# A nanobody against Collinsella HPr, mutation by mutation

The nanobody covers a largely helical face of the phosphocarrier protein HPr from Collinsella, where exposed leucine and methionine side chains lie beside small glycines, with acidic residues in the adjoining loops. All structures here are computed, and every statement about binding rests on a prediction of the interface, not on a measurement.

Target sequence: MLEFSHVLLGPEGLHARPVTCICSEAHLWKSSITVTLGGLSVNATDLMGLMGLMAKCGDELIVTVNGPDEEACCEAMRSVFDF

Starting nanobody: QVQLVESGGGLVQAGGSLRLSCAVSGRGARLLSAGWFRQAPGKEREFVAGISWSDGKPYVADSAKGRFTISRDNAKNSVYLQMDSLKPEDTALYYCAAPFGGNNPGELIPFPGLYWGQGTQVTVSS

Co-folded model of the target and the binder:
Amino acid sequence: MLEFSHVLLGPEGLHARPVTCICSEAHLWKSSITVTLGGLSVNATDLMGLMGLMAKCGDELIVTVNGPDEEACCEAMRSVFDF
Amino acid sequence: QVQLVESGGGLVQAGGSLRLSCAVSGRGARLLSAGWFRQAPGKEREFVAGISWSDGKPYVADSAKGRFTISRDNAKNSVYLQMDSLKPEDTALYYCAAPFGGNNPGELIPFPGLYWGQGTQVTVSS
Repeated sequence: MLEFSHVLLGPEGLHARPVTCICSEAHLWKSSITVTLGGLSVNATDLMGLMGLMAKCGDELIVTVNGPDEEACCEAMRSVFDF
Repeated sequence: QVQLVESGGGLVQAGGSLRLSCAVSGRGARLLSAGWFRQAPGKEREFVAGISWSDGKPYVADSAKGRFTISRDNAKNSVYLQMDSLKPEDTALYYCAAPFGGNNPGELIPFPGLYWGQGTQVTVSS
């Protein structure tokens, strides 16, 4: 299990464009990928769940990666969170 | 080719109700989830509500919580937005949107993308 955090810096927060990028990348991997904001957790393959986090500028997201390809998956996911 | 067709929009008094429907059709793709976005004149498109297709888990934006309910019908490949206690600020063009994935989980698949309908107008008079 690997984990990283990301603080949203963009004024639009977690809007549809970055959510689509996160979801697309998540679908490429066998690992389970969870995005958590506070007490809310959603699977990164769930585009509408990611939108439903309603994450805003300044919020800290915790990304958890667990599975057979978790090392490569975590590195790829870290690169997607560039917003 | 995937198509999303919205219906159910219209003119309604403040405090009234509307039910939006979105029929999702297409071949060769797996529906992952579906949801509703809206765009008022001069504003950016914003998330309203979404639902996961596999387990039916709903997600509702803060601005709509307690007033709007999203649901789905697997047999009809349709998603619904029940809009109650409507306010003039709910006036917008409402879009249905749906992401699609590949046929098998864990396979390398093309970017699924987010497919959009043409929109249905909701106008709430005071």

Numbering runs sequentially along each chain, without an antibody numbering scheme. At the outset, the nanobody's Ser33, Phe37, Phe47 and Tyr59 gather around the target's Met48, Met51 and Gly52, while CDR3 reaches the target's Leu47 and the stretch from Thr20 to Leu28. Each design adds one mutation to the parent sequence, meaning the best nanobody so far, and is compared with it.

## Tyr59→Thr

Tyr59→Thr, in the nanobody's CDR2, is predicted to strongly disfavor binding. The tyrosine hydrogen-bonds to the target's Asp46 and lies against Asp46, Met48, Gly49 and Gly52. With threonine, no reliable binding arrangement emerges. Its short, branched side chain probably cannot replace the ring's reach, and the parent sequence stays.

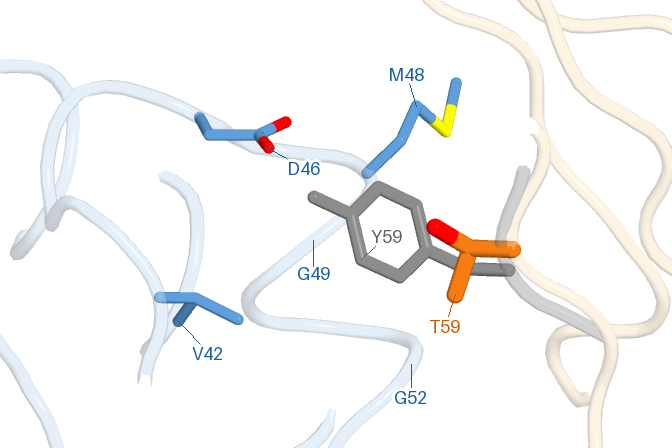
Tyr59→Thr near the target's Asp46, Met48, Gly49 and Gly52, with the old side chain in gray, the new one in orange and target residues in blue. Here and below, any dashes link polar atoms that lie close in one sampled model; only those that persist from model to model count as bonds in the text.

## Tyr59→Ile

For Tyr59→Ile, the predicted direction of binding is sharply downward. Isoleucine is hydrophobic, but it has neither a flat ring nor a hydroxyl to offer the target's Asp46, and again the complex cannot be placed with confidence. Hydrophobicity alone appears insufficient, so Tyr59 is retained.

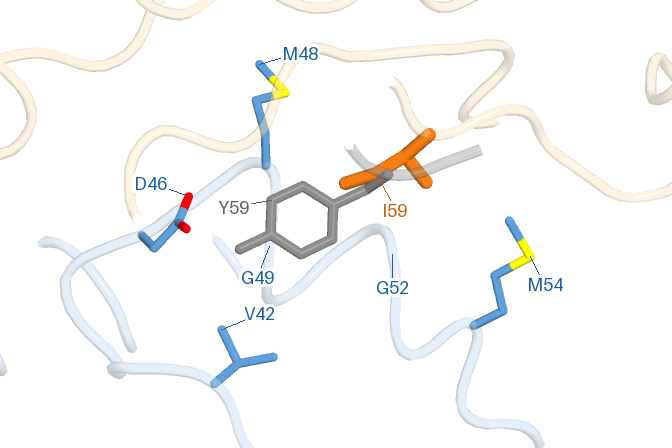
Tyr59→Ile beside the target's Asp46, Met48, Gly49, Gly52 and Met54.

## Pro99→Phe

The Pro99→Phe variant gains predicted affinity. Proline at this CDR3 position touches the target's Leu47, whereas phenylalanine keeps that contact and extends to Cys23. Elsewhere, the nanobody's Phe37 picks up the target's Ala16, and its Phe111 leaves Ser24. The larger ring plausibly covers more of a nonpolar patch. This design becomes the parent sequence.

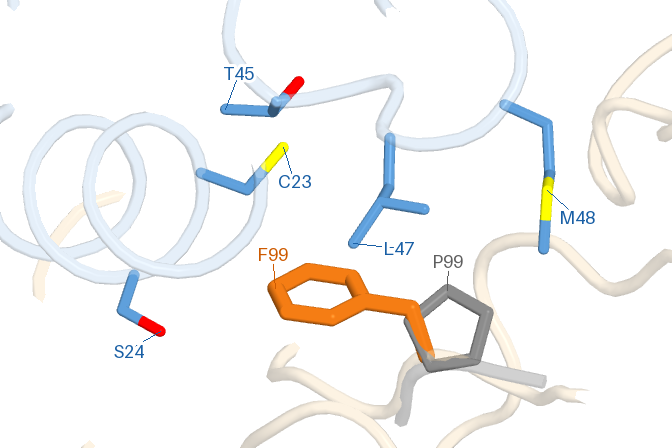
Pro99→Phe among the target's Cys23, Ser24, Thr45, Leu47 and Met48.

## Tyr59→Ser

The predicted effect of Tyr59→Ser is roughly neutral. Serine gives up the tyrosine's hydrogen bond to the target's Asp46 and its packing against Met48, Gly49 and Gly52, but forms a hydrogen bond to the Met48 backbone. The nanobody's Ser33 also loses contact with Met48.

The new bond may compensate for these losses. However, threonine and isoleucine were tried before Phe99 was present, so their contrast with serine may partly reflect the background. The parent sequence keeps Tyr59.

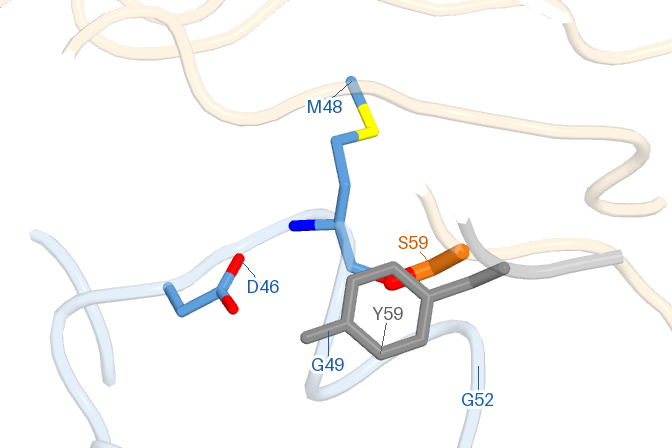
Tyr59→Ser next to the target's Asp46, Met48, Gly49 and Gly52.

## Gly102→Ile

Gly102→Ile, in CDR3, has a neutral influence on modelled binding. Both residues only graze the target's His27, so the added bulk finds little to rest against. The mutation is not carried forward.

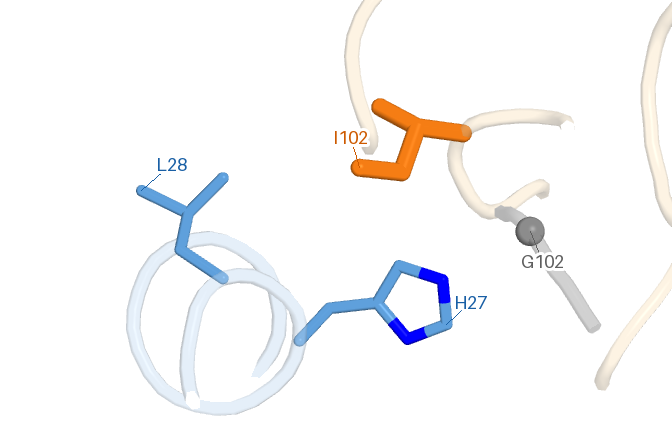
Gly102→Ile near the target's His27 and Leu28.

## Phe99→Lys

With Phe99→Lys, predicted binding moves steeply downward. Lysine still touches the target's Leu47 but loses Cys23, and a new hydrogen bond from the backbone of the nanobody's Pro112 to the target's Ser24 does not make up the difference. Proline also lacked the Cys23 contact, but lysine adds a charge, which is probably costly on this nonpolar patch. Phe99 stays.

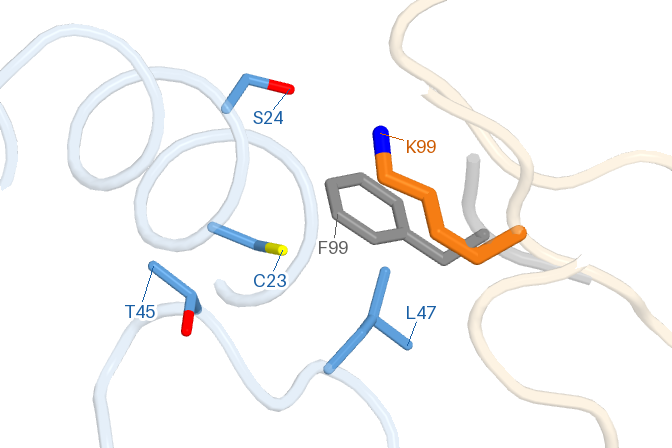
Phe99→Lys among the target's Cys23, Ser24, Thr45 and Leu47.

## Ser52→Arg

The Ser52→Arg variant is predicted to gain affinity. In the parent sequence, this CDR2 serine makes only glancing contact with the target's Asp46. Arginine lies against that aspartate and forms a salt bridge with it, so its length and positive charge both seem suited to the site. Arg52 joins Phe99 in the parent sequence.

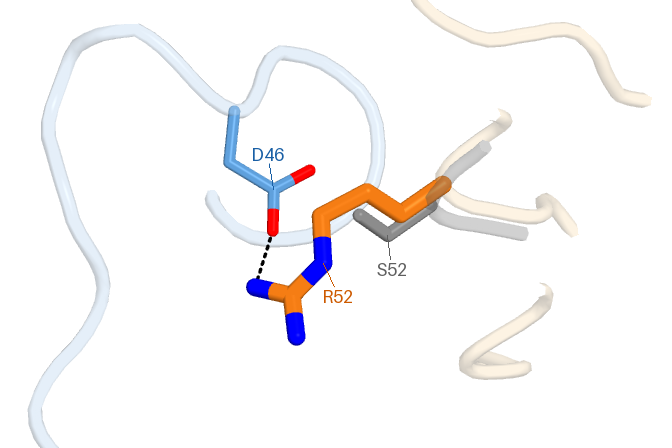
Ser52→Arg beside the target's Asp46.

## Pro58→Thr

The effect of Pro58→Thr on computed binding is neutral. Although this CDR2 position neighbors Tyr59, neither proline nor threonine makes lasting contact with the target. The parent sequence keeps its proline.

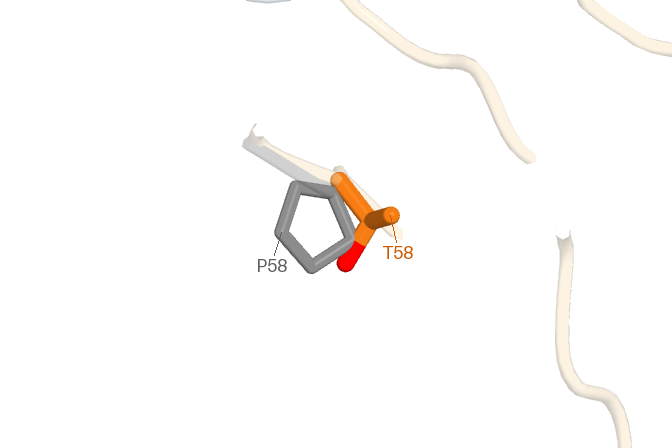
Pro58→Thr, with no target residue close enough to be drawn.

## Asn104→Thr

Asn104→Thr, within CDR3, is expected neither to favor nor to disfavor binding. One small polar residue replaces another, and neither engages the target consistently. The mutation is set aside.

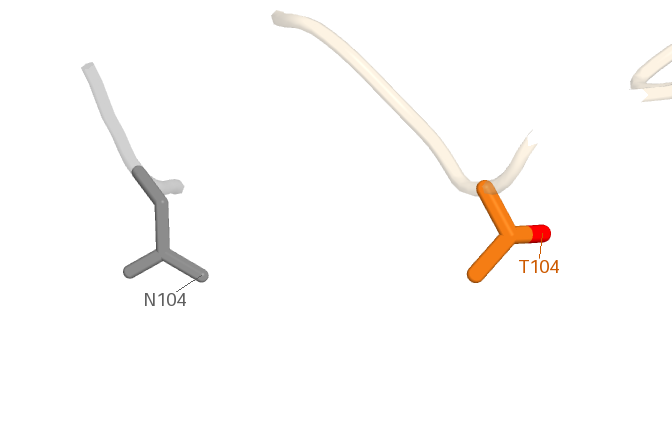
Asn104→Thr, with the old nanobody laid onto the new pose and no target residue near enough to show.

## Leu114→Ala

For Leu114→Ala, the predicted trend in binding is strongly downward. This CDR3 leucine rests against the target's Leu47, as Phe99 does. Cutting it back to a methyl group leaves no dependable model of the complex, which suggests that Leu47 needs substantial hydrophobic cover. Leu114 is retained.

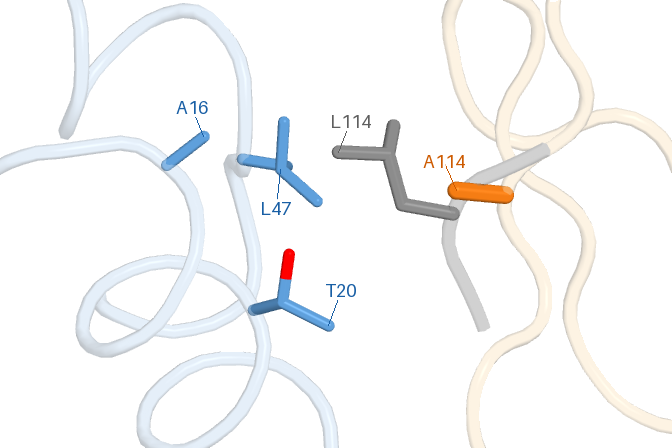
Leu114→Ala near the target's Ala16, Thr20 and Leu47.

## Ile51→Leu

The Ile51→Leu variant keeps about the same predicted affinity. Both isomers merely brush the target's Met48 from CDR2, so moving the side chain's branch changes little at the interface. The parent sequence is unchanged.

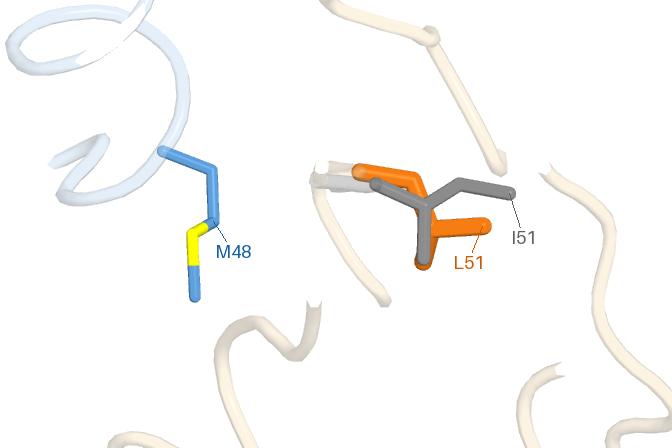
Ile51→Leu next to the target's Met48.

## Leu31→Ile

The modelled effect of Leu31→Ile on binding is favorable. Neither residue at this CDR1 position holds a contact with the target, so the contacts do not explain the gain. An influence on loop shape is possible but unconfirmed. Ile31 enters the parent sequence alongside Arg52 and Phe99.

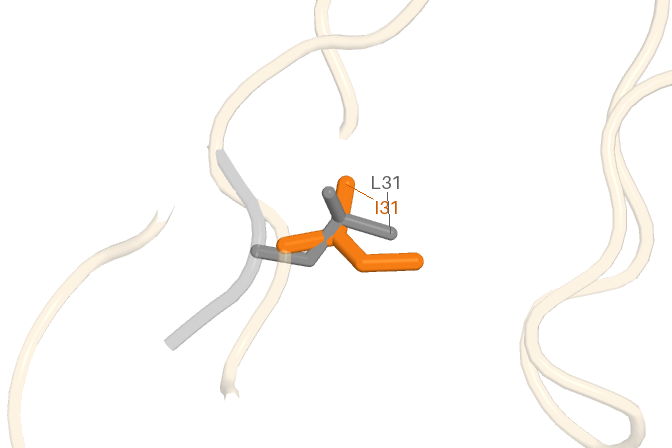
Leu31→Ile, with no target residue within drawing range.

## Arg52→Tyr

Arg52→Tyr, in CDR2, is predicted to heavily disfavor binding. Tyrosine still packs against the target's Asp46, but the salt bridge disappears. The nanobody's Phe47 also loses the target's Met54, while its Gly106 gains a backbone-to-backbone hydrogen bond with the target's His27 and its Ile109 packs against the same histidine. Taken with the serine result, this suggests that arginine's advantage comes from charge more than bulk. Arg52 stays.

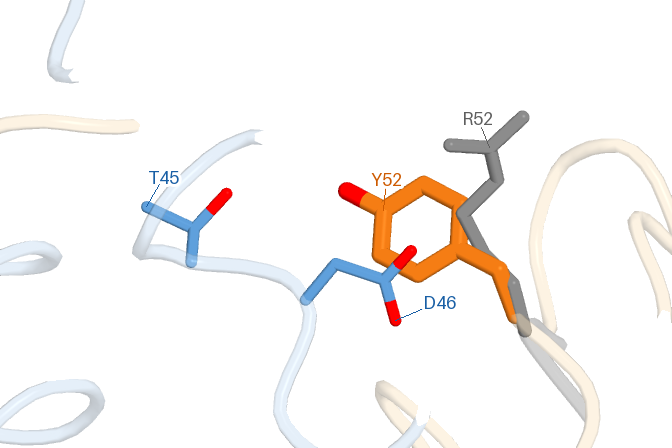
Arg52→Tyr beside the target's Thr45 and Asp46.

## Gly101→Ala

With Gly101→Ala, the expected direction of binding is downward. Neither residue maintains contact with the target, leaving no direct explanation at the interface. CDR3 may need a backbone shape that glycine adopts more easily. The glycine is kept.

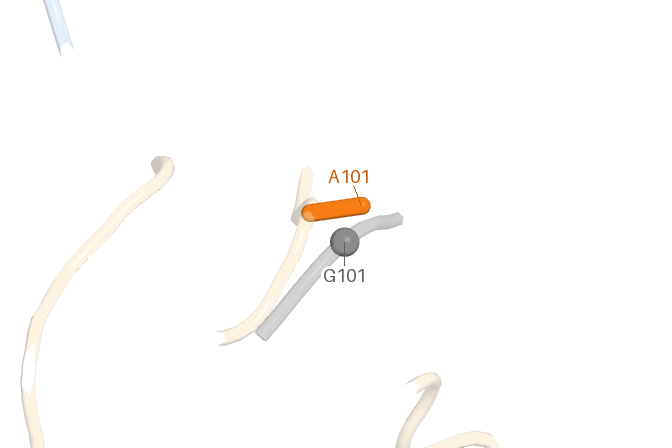
Gly101→Ala, with no target residue close enough to appear.

## Tyr59→Asn

The Tyr59→Asn variant loses predicted affinity. In this parent sequence, tyrosine hydrogen-bonds to the target's Asp46 and packs against Asp46, Met48 and Gly49. Asparagine touches Met48 and Gly52 without that hydrogen bond, and the nanobody's Phe47 loses its own contact with Gly52. Unlike serine, asparagine gains no bond to the target's backbone, which may be why it falls short. Tyr59 remains.

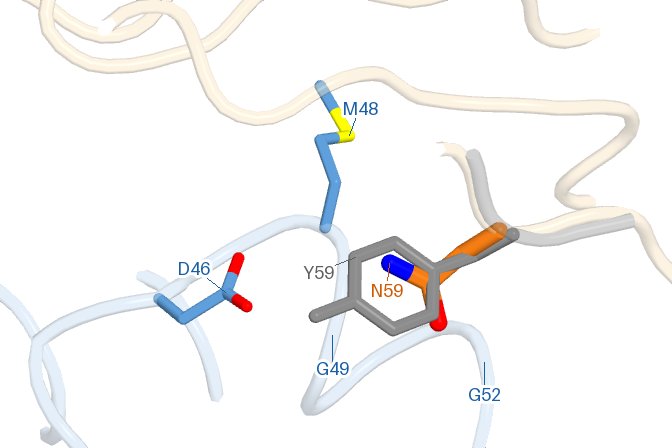
Tyr59→Asn near the target's Asp46, Met48, Gly49 and Gly52.

## Ser33→Val

The predicted effect of Ser33→Val is severely detrimental. The CDR1 serine sits against the target's Met48, and with valine the nanobody has no convincing placement. Although a hydrophobic residue might seem a natural partner for methionine, the branched side chain may crowd this spot, or the hydroxyl may be missed. Ser33 is retained.

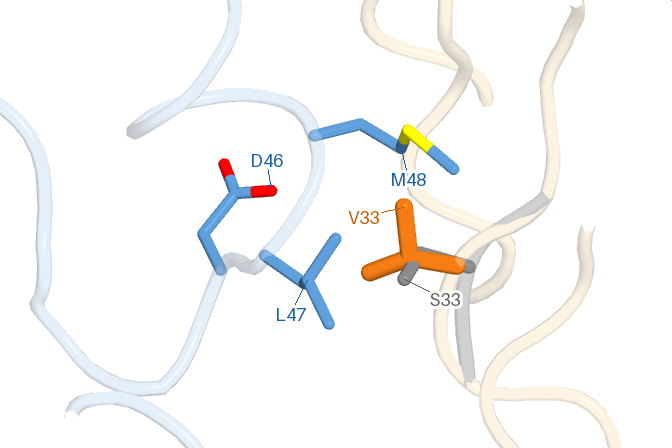
Ser33→Val near the target's Asp46, Leu47 and Met48, with the variant laid onto the earlier design's pose.

## Leu32→Ile

Leu32→Ile, in CDR1, is predicted to disfavor binding. Leucine only skims the target's His27, whereas isoleucine packs against it. The contacts therefore do not account for the decline, and closer packing is no guarantee of a better design. The parent sequence keeps Leu32.

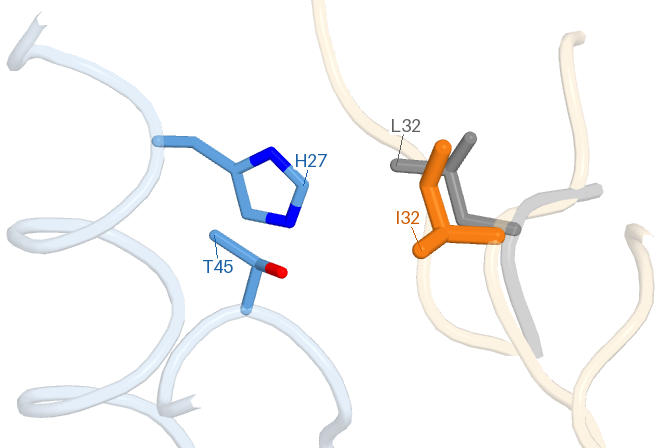
Leu32→Ile beside the target's His27 and Thr45.

## The resulting nanobody

The best design carries Leu31→Ile, Ser52→Arg and Pro99→Phe. Its predicted binding is far better than that of the starting nanobody, and its interface is modelled with confidence.

Final sequence: QVQLVESGGGLVQAGGSLRLSCAVSGRGARILSAGWFRQAPGKEREFVAGIRWSDGKPYVADSAKGRFTISRDNAKNSVYLQMDSLKPEDTALYYCAAFFGGNNPGELIPFPGLYWGQGTQVTVSS

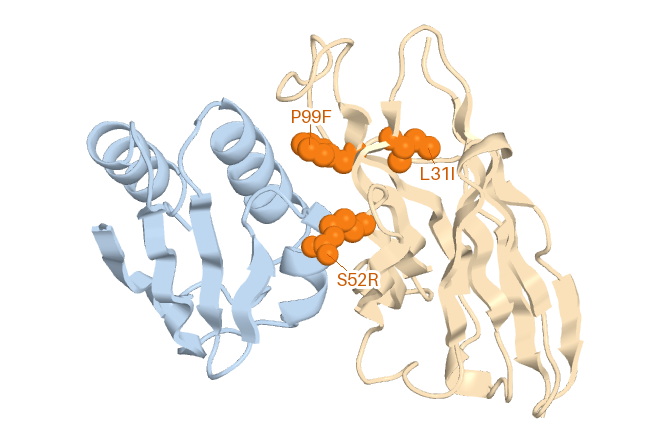
The whole final complex, with the target in pale blue, the nanobody in pale orange and the side chains that differ from the start as orange spheres.

## What this target wants from a binder

The predictions favor generous hydrophobic cover for the target's Leu47. The nanobody supplies it with Leu114 and Phe99, whose ring also reaches the target's Cys23 and His27 in the final model. At the target's Asp46 they favor a positive partner, Arg52, together with the hydroxyl of Tyr59, whose ring extends over Met48 and Gly49. Serine is the only tested replacement at position 59 that holds level, and it does so in a background containing Phe99.

Around the target's Met48, Met51 and Met54, the modelled interface uses the small Ser33 and the framework residues Phe37, Phe47 and Ala61. Those framework positions are untested, as are Leu108, which meets the target's Ser24 and His27, and Glu44, which sits close to the like-charged target Glu12.

In the nanobody, the predictions argue against lysine at 99, alanine at 114, tyrosine at 52, valine at 33, and threonine, isoleucine or asparagine at 59. They tolerate the substitutions tried at 51, 58, 102 and 104. They also prefer Ile31, Leu32 and Gly101 despite little or no target contact, so even conservative changes in these loops deserve individual checks.